# Tuning a minibinder against a Haemophilus lipoprotein

The target was a Slam-dependent surface lipoprotein from Haemophilus.

Target sequence: MNICCEKFRDSHFGIVSSQDENTADYLFYNGNPTQAMPMSGTASYQGHAVFHDTDGINDTKLLVGQSTFNVDFGNKKLNGTLTANTIKPVNITADIKNNTFTGSATSEDFANKTRVEVQGKFFGENAKELGGIAESHDYDFGAAFDAKKQ

Starting binder: GKVTVDSDKNIVSVEFDPDDEIVEAEVEVELESGKKIIFKMSIFISGSVSSSSVENSNGLTVESNDEAVIFRFPLKNITDKIKYARLRITRSRR

Predicted starting complex, target first:
Amino acid sequence: MNICCEKFRDSHFGIVSSQDENTADYLFYNGNPTQAMPMSGTASYQGHAVFHDTDGINDTKLLVGQSTFNVDFGNKKLNGTLTANTIKPVNITADIKNNTFTGSATSEDFANKTRVEVQGKFFGENAKELGGIAESHDYDFGAAFDAKKQ
Amino acid sequence: GKVTVDSDKNIVSVEFDPDDEIVEAEVEVELESGKKIIFKMSIFISGSVSSSSVENSNGLTVESNDEAVIFRFPLKNITDKIKYARLRITRSRR
């Protein structure tokens, strides 16, 4: 019998940003980390993404889109795509270590020298959710995402 | 939702209903100098969690339980103190 936590969902994510050039942007993911990761098999995940829009008109627009992932727990690989209107797909590849993943992202929209790093974590029982961020060091690209196992 | 400030630490705290799924909001911060900064938030709340924070989120933290989800973020590179803040929820989906 589960008395306490029936309403718990296992992750949050998002972006906070402003038009002020001196303030930070805040990309985040958060949740209840998976304690026991699946050790084999594959799964697909679907969810959402939020993109930091740096259109340069002293105005900050946050674009909302979708995320999809395929995870191979046996080989410890994650591949996914972030999509939204007005942008080219953002393709993610990452390696899984325990309940975290790290990797990179590519897109036709990225400049040649732009390097987008990906980090994230699995949340909930049996890795039922995942969440993370994709961000470049030069701040030309930023996104936060989550997804739920299908 | 509601907003509070810690003027000594220049931290803005924004609270939302844990039953919300998608929230878009604006937080208008006025500094003692009279400067105004508008923060736009697009967040996906998936209920309450026992939280952990992302280190590279520039100091943003999340605290949640069955009653509230609270997002706290420090104003980096801003030395003028926060006078007050106002919250406007522009879209919410349950």

Every structure and outcome here was computed by a prediction model, and none was measured in an assay.

## Mutant 1: S48P, V54L, F71L

Together, S48P, V54L and F71L scored above the starting binder and became the baseline. The new leucines kept their predecessors' partners, L54 against the target's Y29 and L71 against its F28, while loop position 48 stayed at the fringe. These contacts changed too little to explain the gain.

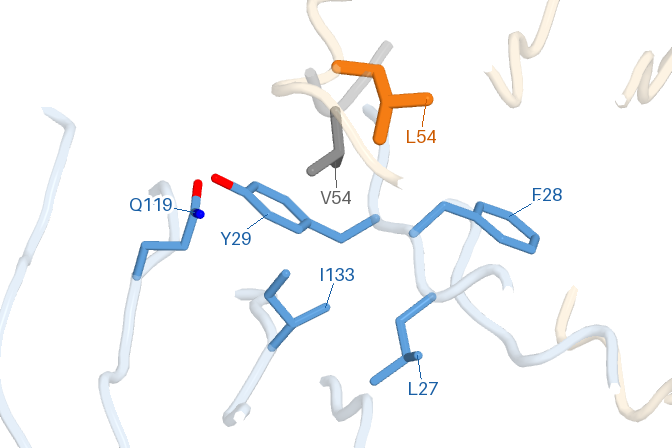
V54L near the target's F28 and Y29, with the old side chain gray, the new one orange and target residues blue. Dashes in these pictures mark polar contacts in a single prediction; the text follows the consensus of the predictions, so the two can differ.

## Mutant 2: S42I

S42I made a better predicted binder and was carried forward. The serine, in binder strand 4, had formed a backbone hydrogen bond with the target's I15 and touched its V50 and L62. Isoleucine kept all that and also reached the target's V64. A larger, greasy side chain probably suited this nonpolar patch better than a small hydroxyl.

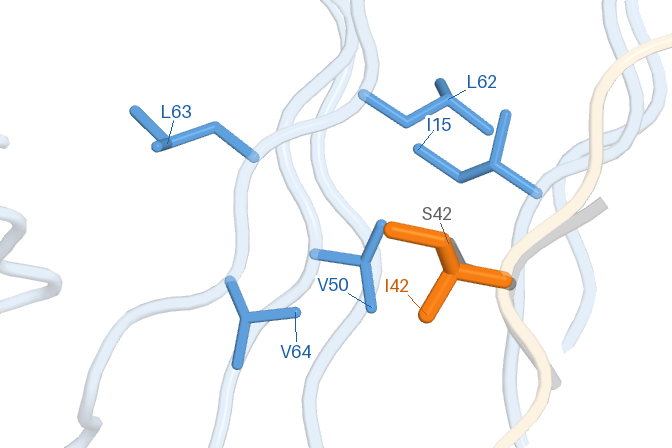
S42I beside the target's I15, V50, L62 and V64.

## Mutant 3: I42L, L54E, S57V

The combination of I42L, L54E and S57V was expected to hurt, so the baseline stayed. L42 kept isoleucine's contacts, and V57 gained a backbone hydrogen bond with the target's L27. However, E54 gave up leucine's packing against the target's F28 and Y29. Putting a charge beside that aromatic surface may have been the cost.

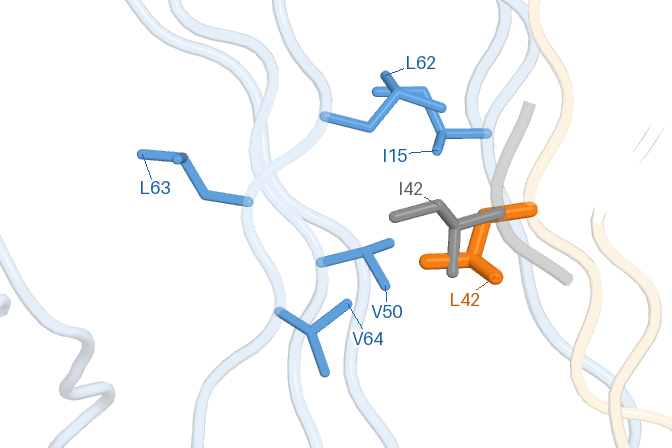
I42L with the target's I15, V50, L62 and V64.

## Mutant 4: I43K, E55D, S57K

With I43K, E55D and S57K, the design scored far below the baseline. The binder docked differently: I43 had rested on the target's F28, but K43 lay against its A24 and Y26. Neither D55 nor K57 held a steady contact. Losing a hydrophobic anchor could explain the shift, though no swap was tested alone.

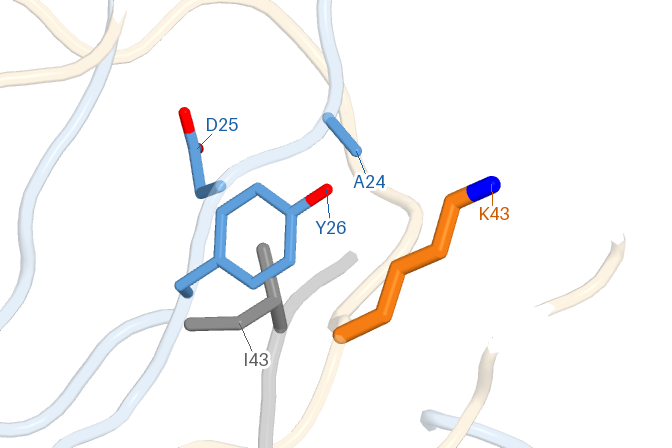
I43K near the target's A24, D25 and Y26, with the old binder laid onto the new pose.

## Mutant 5: E55G, S57T

The pair E55G and S57T was expected to help, and it joined the baseline. Both loop positions had only grazed the target. Now G55 made a backbone hydrogen bond with the target's Y29, and T57 bonded to the backbone of its D25 and L27. Glycine's flexibility and threonine's hydroxyl may have let the loop settle along this target strand.

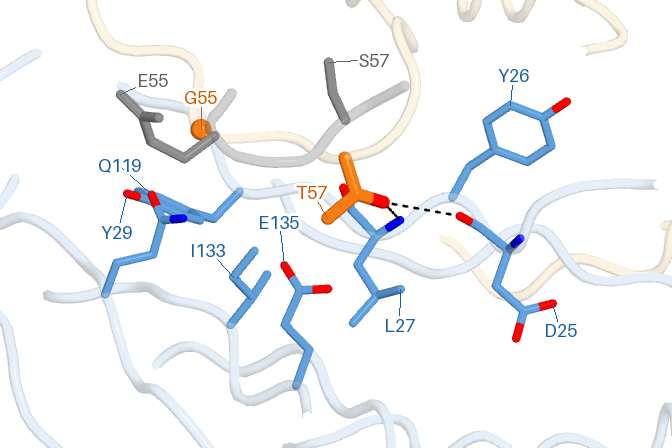
S57T and E55G alongside the target's D25, L27 and Y29.

## Mutant 6: D20A, M41E, R93A

D20A, M41E and R93A gave a poorer predicted binder and were dropped. The binder's A20 lost a hydrogen bond to the target's K7, and A93 lost contact with its I3. E41 still lay against the target's V16, but a carboxylate probably suited that nonpolar neighbor less well than methionine.

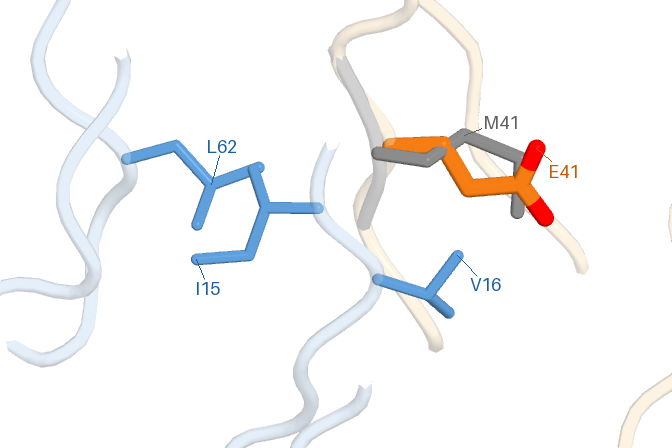
M41E near the target's I15, V16 and L62.

## Mutant 7: N58I, I82F, R91S

Combining N58I, I82F and R91S was expected to hurt badly. The binder's N58 had nestled against the target's A24 and Y26 and hydrogen-bonded to the backbone of its D25. Isoleucine, whose side chain cannot make that bond, merely brushed Y26. Positions 82 and 91 had no steady target contact before or after, making N58I the likeliest cause, although effects on the fold remained possible.

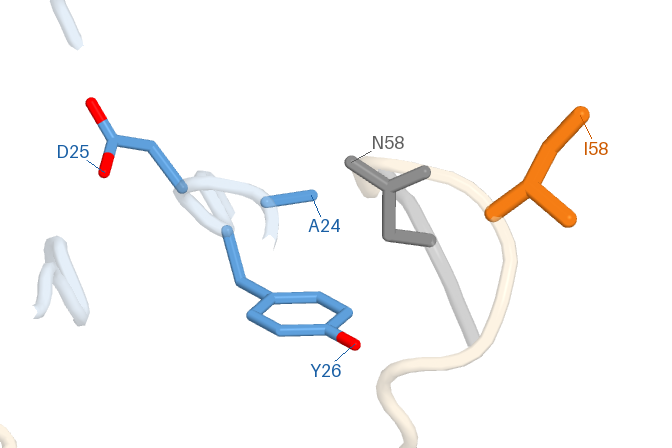
N58I beside the target's A24, D25 and Y26.

## Mutant 8: V49S, G55P, N58I

The mutant carrying V49S, G55P and N58I fell far below the baseline. S49 lost valine's snug fit against the target's H12, N30 and G31. P55 touched the target's Y29 but lost the backbone bond to it, perhaps because proline has no amide hydrogen to donate. I58 again lacked the bond to the target's D25. Any of these losses could have mattered.

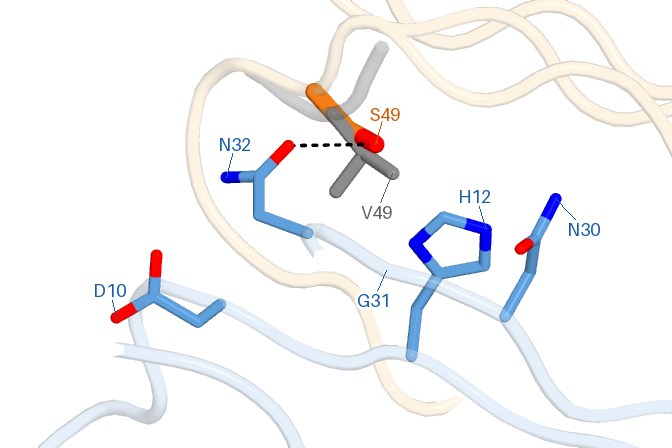
V49S near the target's H12, N30, G31 and N32.

## Mutant 9: S64T

S64T scored about level with the baseline and was not kept. The binder's S64, in strand 5, had hydrogen-bonded to the target's H12, which threonine only skimmed. Either that bond contributed little, or new ones from the binder's S51 and S53 made up for it.

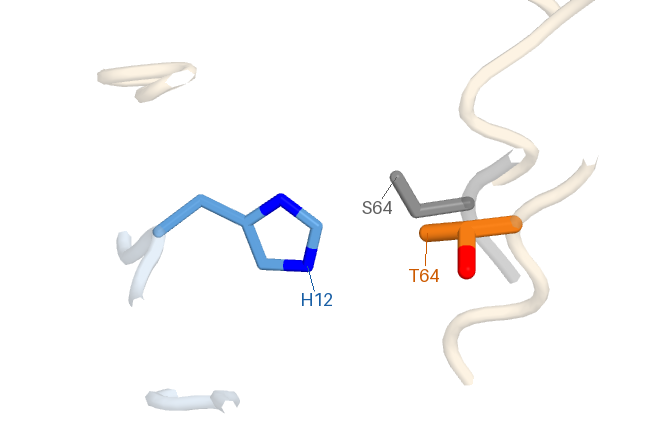
S64T next to the target's H12.

## Mutant 10: I45T, F73Y

Swapping in I45T and F73Y left predicted binding essentially unchanged, and the baseline stood. Position 45 had only a glancing contact with the target's H12 either way. Y73 sat against the target's V16 and Y26 as phenylalanine had, suggesting that the ring did the work and the hydroxyl was tolerated.

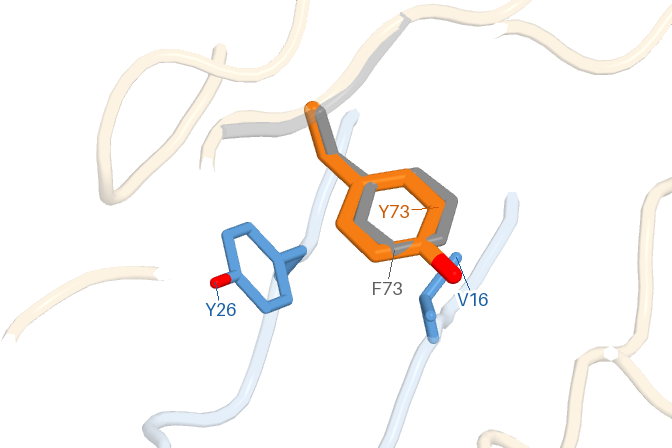
F73Y with the target's V16 and Y26.

## Mutant 11: E21Q, F44I, V49E

The design with E21Q, F44I and V49E was a poorer predicted binder. Q21 stayed in contact with the target's K7. The binder's F44 had spanned the target's F13, H48, V50 and V64, but isoleucine reached only F13 and V50. E49 also traded valine's packing for a place near the target's D10, where like charges probably repelled.

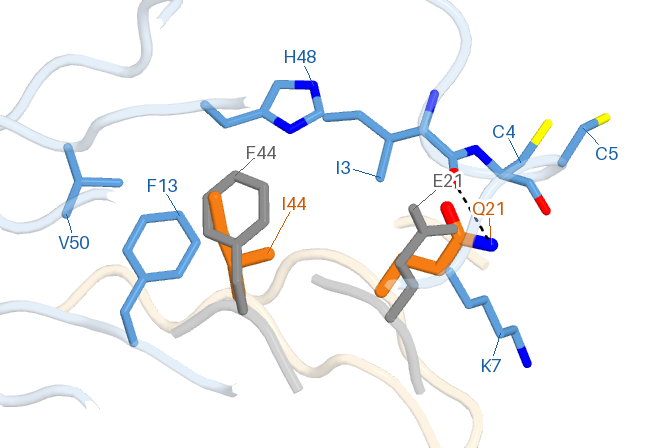
F44I and E21Q with the target's K7, F13, H48 and V50.

## Mutant 12: F44Y, I45L, S50P

F44Y, I45L and S50P together were expected to make little difference and were not adopted. Y44 kept the backbone bond to the target's F13 and the contacts with its F13, H48 and V50, though not V64. L45 remained peripheral, and P50 leaned on the target's N32. Retaining an aromatic ring at 44 may have preserved enough of the fit.

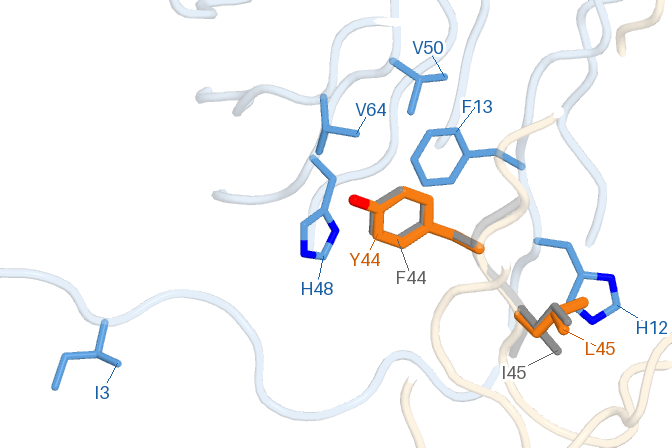
F44Y and I45L near the target's H12, F13, H48, V50 and V64.

## Mutant 13: F39L, M41W, L54I

F39L, M41W and L54I yielded a much poorer predicted binder. The binder's F39 had covered the target's V16, S18, T23 and Y26, whereas leucine reached only S18. Bulky W41 still met the target's V16. I54 shifted off the target's F28 toward its Y29, K121 and F123, losing a backbone hydrogen bond to its N30. The shrunken footprint at 39 was one plausible cause.

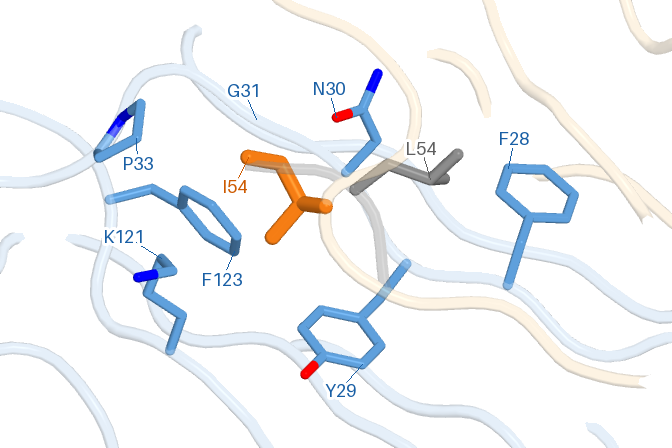
L54I among the target's F28, Y29, N30, K121 and F123.

## Mutant 14: M41L, V62R, L71D

With M41L, V62R and L71D, the design scored far lower than the baseline. The model could not place the binder reliably, so the new contacts were unknown. The binder's V62 and L71 had both rested on the target's F28, and M41 on its V16. Two charges in that hydrophobic cluster seemed more disruptive than the conservative swap at 41.

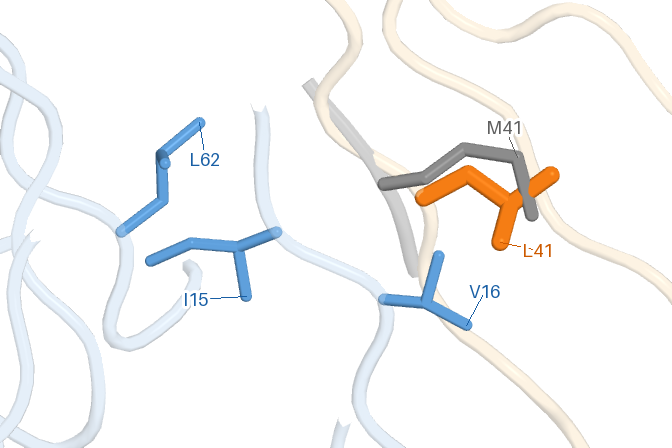
M41L with the target's I15, V16 and L62.

## Mutant 15: I22M, V62T

I22M and V62T were expected to neither help nor hurt much, so the baseline remained. M22 lost isoleucine's contacts with the target's M1 and I3. The binder's T62 stayed against the target's F28 and added a hydrogen bond to its N30. Unlike arginine, threonine is uncharged and close to valine in shape, which probably let it fit.

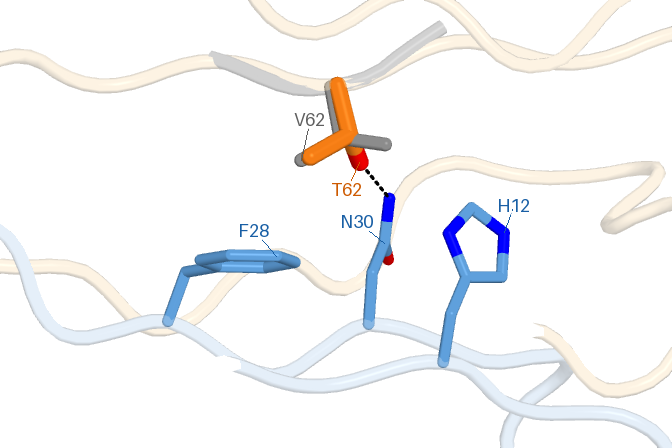
V62T beside the target's H12, F28 and N30.

## Mutant 16: F44I, R93M

Paired, F44I and R93M scored below the baseline. I44 kept its backbone bond but touched only the target's F13 and H48, losing V50 and V64. M93 lost contact with the target's I3, although that contact had also vanished in several neutral mutants. The missing ring at 44 was therefore the likelier cause.

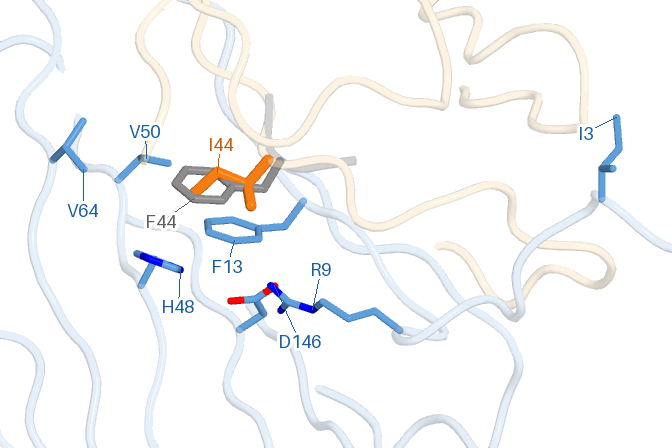
F44I near the target's F13, H48, V50 and V64.

## Mutant 17: V69T

V69T was about as good a predicted binder as the baseline and was left out. Valine, in binder strand 6, had only brushed the target's H12, and threonine made no steady contact. There was apparently little to lose here.

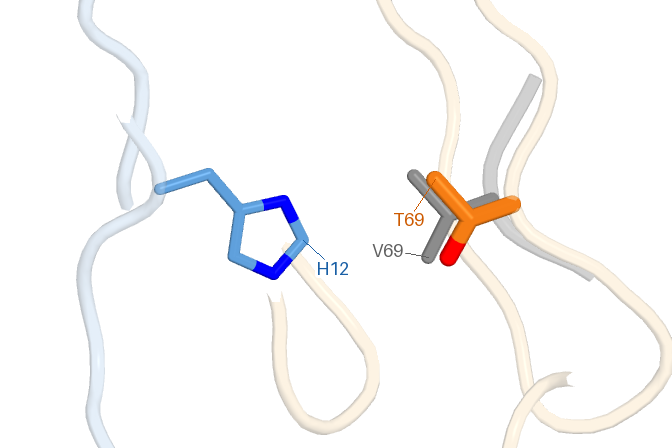
V69T near the target's H12.

## Mutant 18: K40E

K40E produced no clear change in predicted binding and was not kept. Glutamate lost lysine's contact with the target's T60 but preserved the backbone hydrogen bond with its S17. Since even a charge reversal was tolerated, this position seemed to contribute mainly through its backbone.

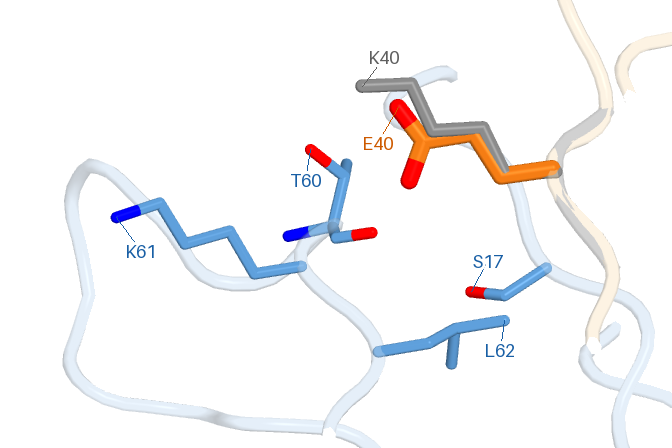
K40E with the target's S17, T60, K61 and L62.

## The final design

The best design was mutant 5, carrying S42I, S48P, V54L, E55G, S57T and F71L. It scored far above the starting binder, with a confidently predicted interface.

Final binder: GKVTVDSDKNIVSVEFDPDDEIVEAEVEVELESGKKIIFKMIIFISGPVSSSSLGNTNGLTVESNDEAVILRFPLKNITDKIKYARLRITRSRR

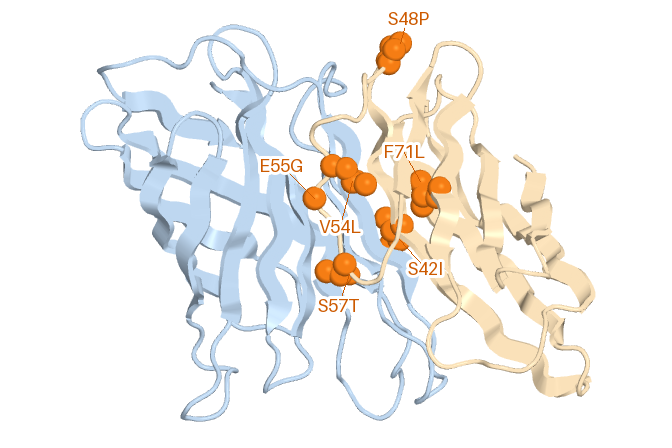
The final complex, with the target pale blue, the binder pale orange and side chains that differ from the start as orange spheres.

## What this target wants

The predictions favored a binder strand paired with the target's edge, with positions 40, 42 and 44 making backbone bonds to the target's S17, I15 and F13. Along it, they favored isoleucine over serine at 42, the only gain traced to a single swap. Grouped swaps pointed to an aromatic ring at 44, phenylalanine at 39 and methionine at 41.

Around the target's V16, Y26 and F28, the favored designs had hydrophobic side chains at binder positions 43, 54, 71 and 73, with valine or threonine at 62. In the binder's loop, they had valine at 49, glycine at 55, and threonine at 57 and asparagine at 58 to hydrogen-bond with the target's backbone. Binder positions 40, 45, 64 and 69 tolerated the swaps tried.

The predictions disfavored mutants with charges facing the target's V16 or F28, an acid near its D10, proline at binder position 55, or isoleucine at 44 or 58. Each of these warnings came from combined swaps, so the individual blame remained an inference.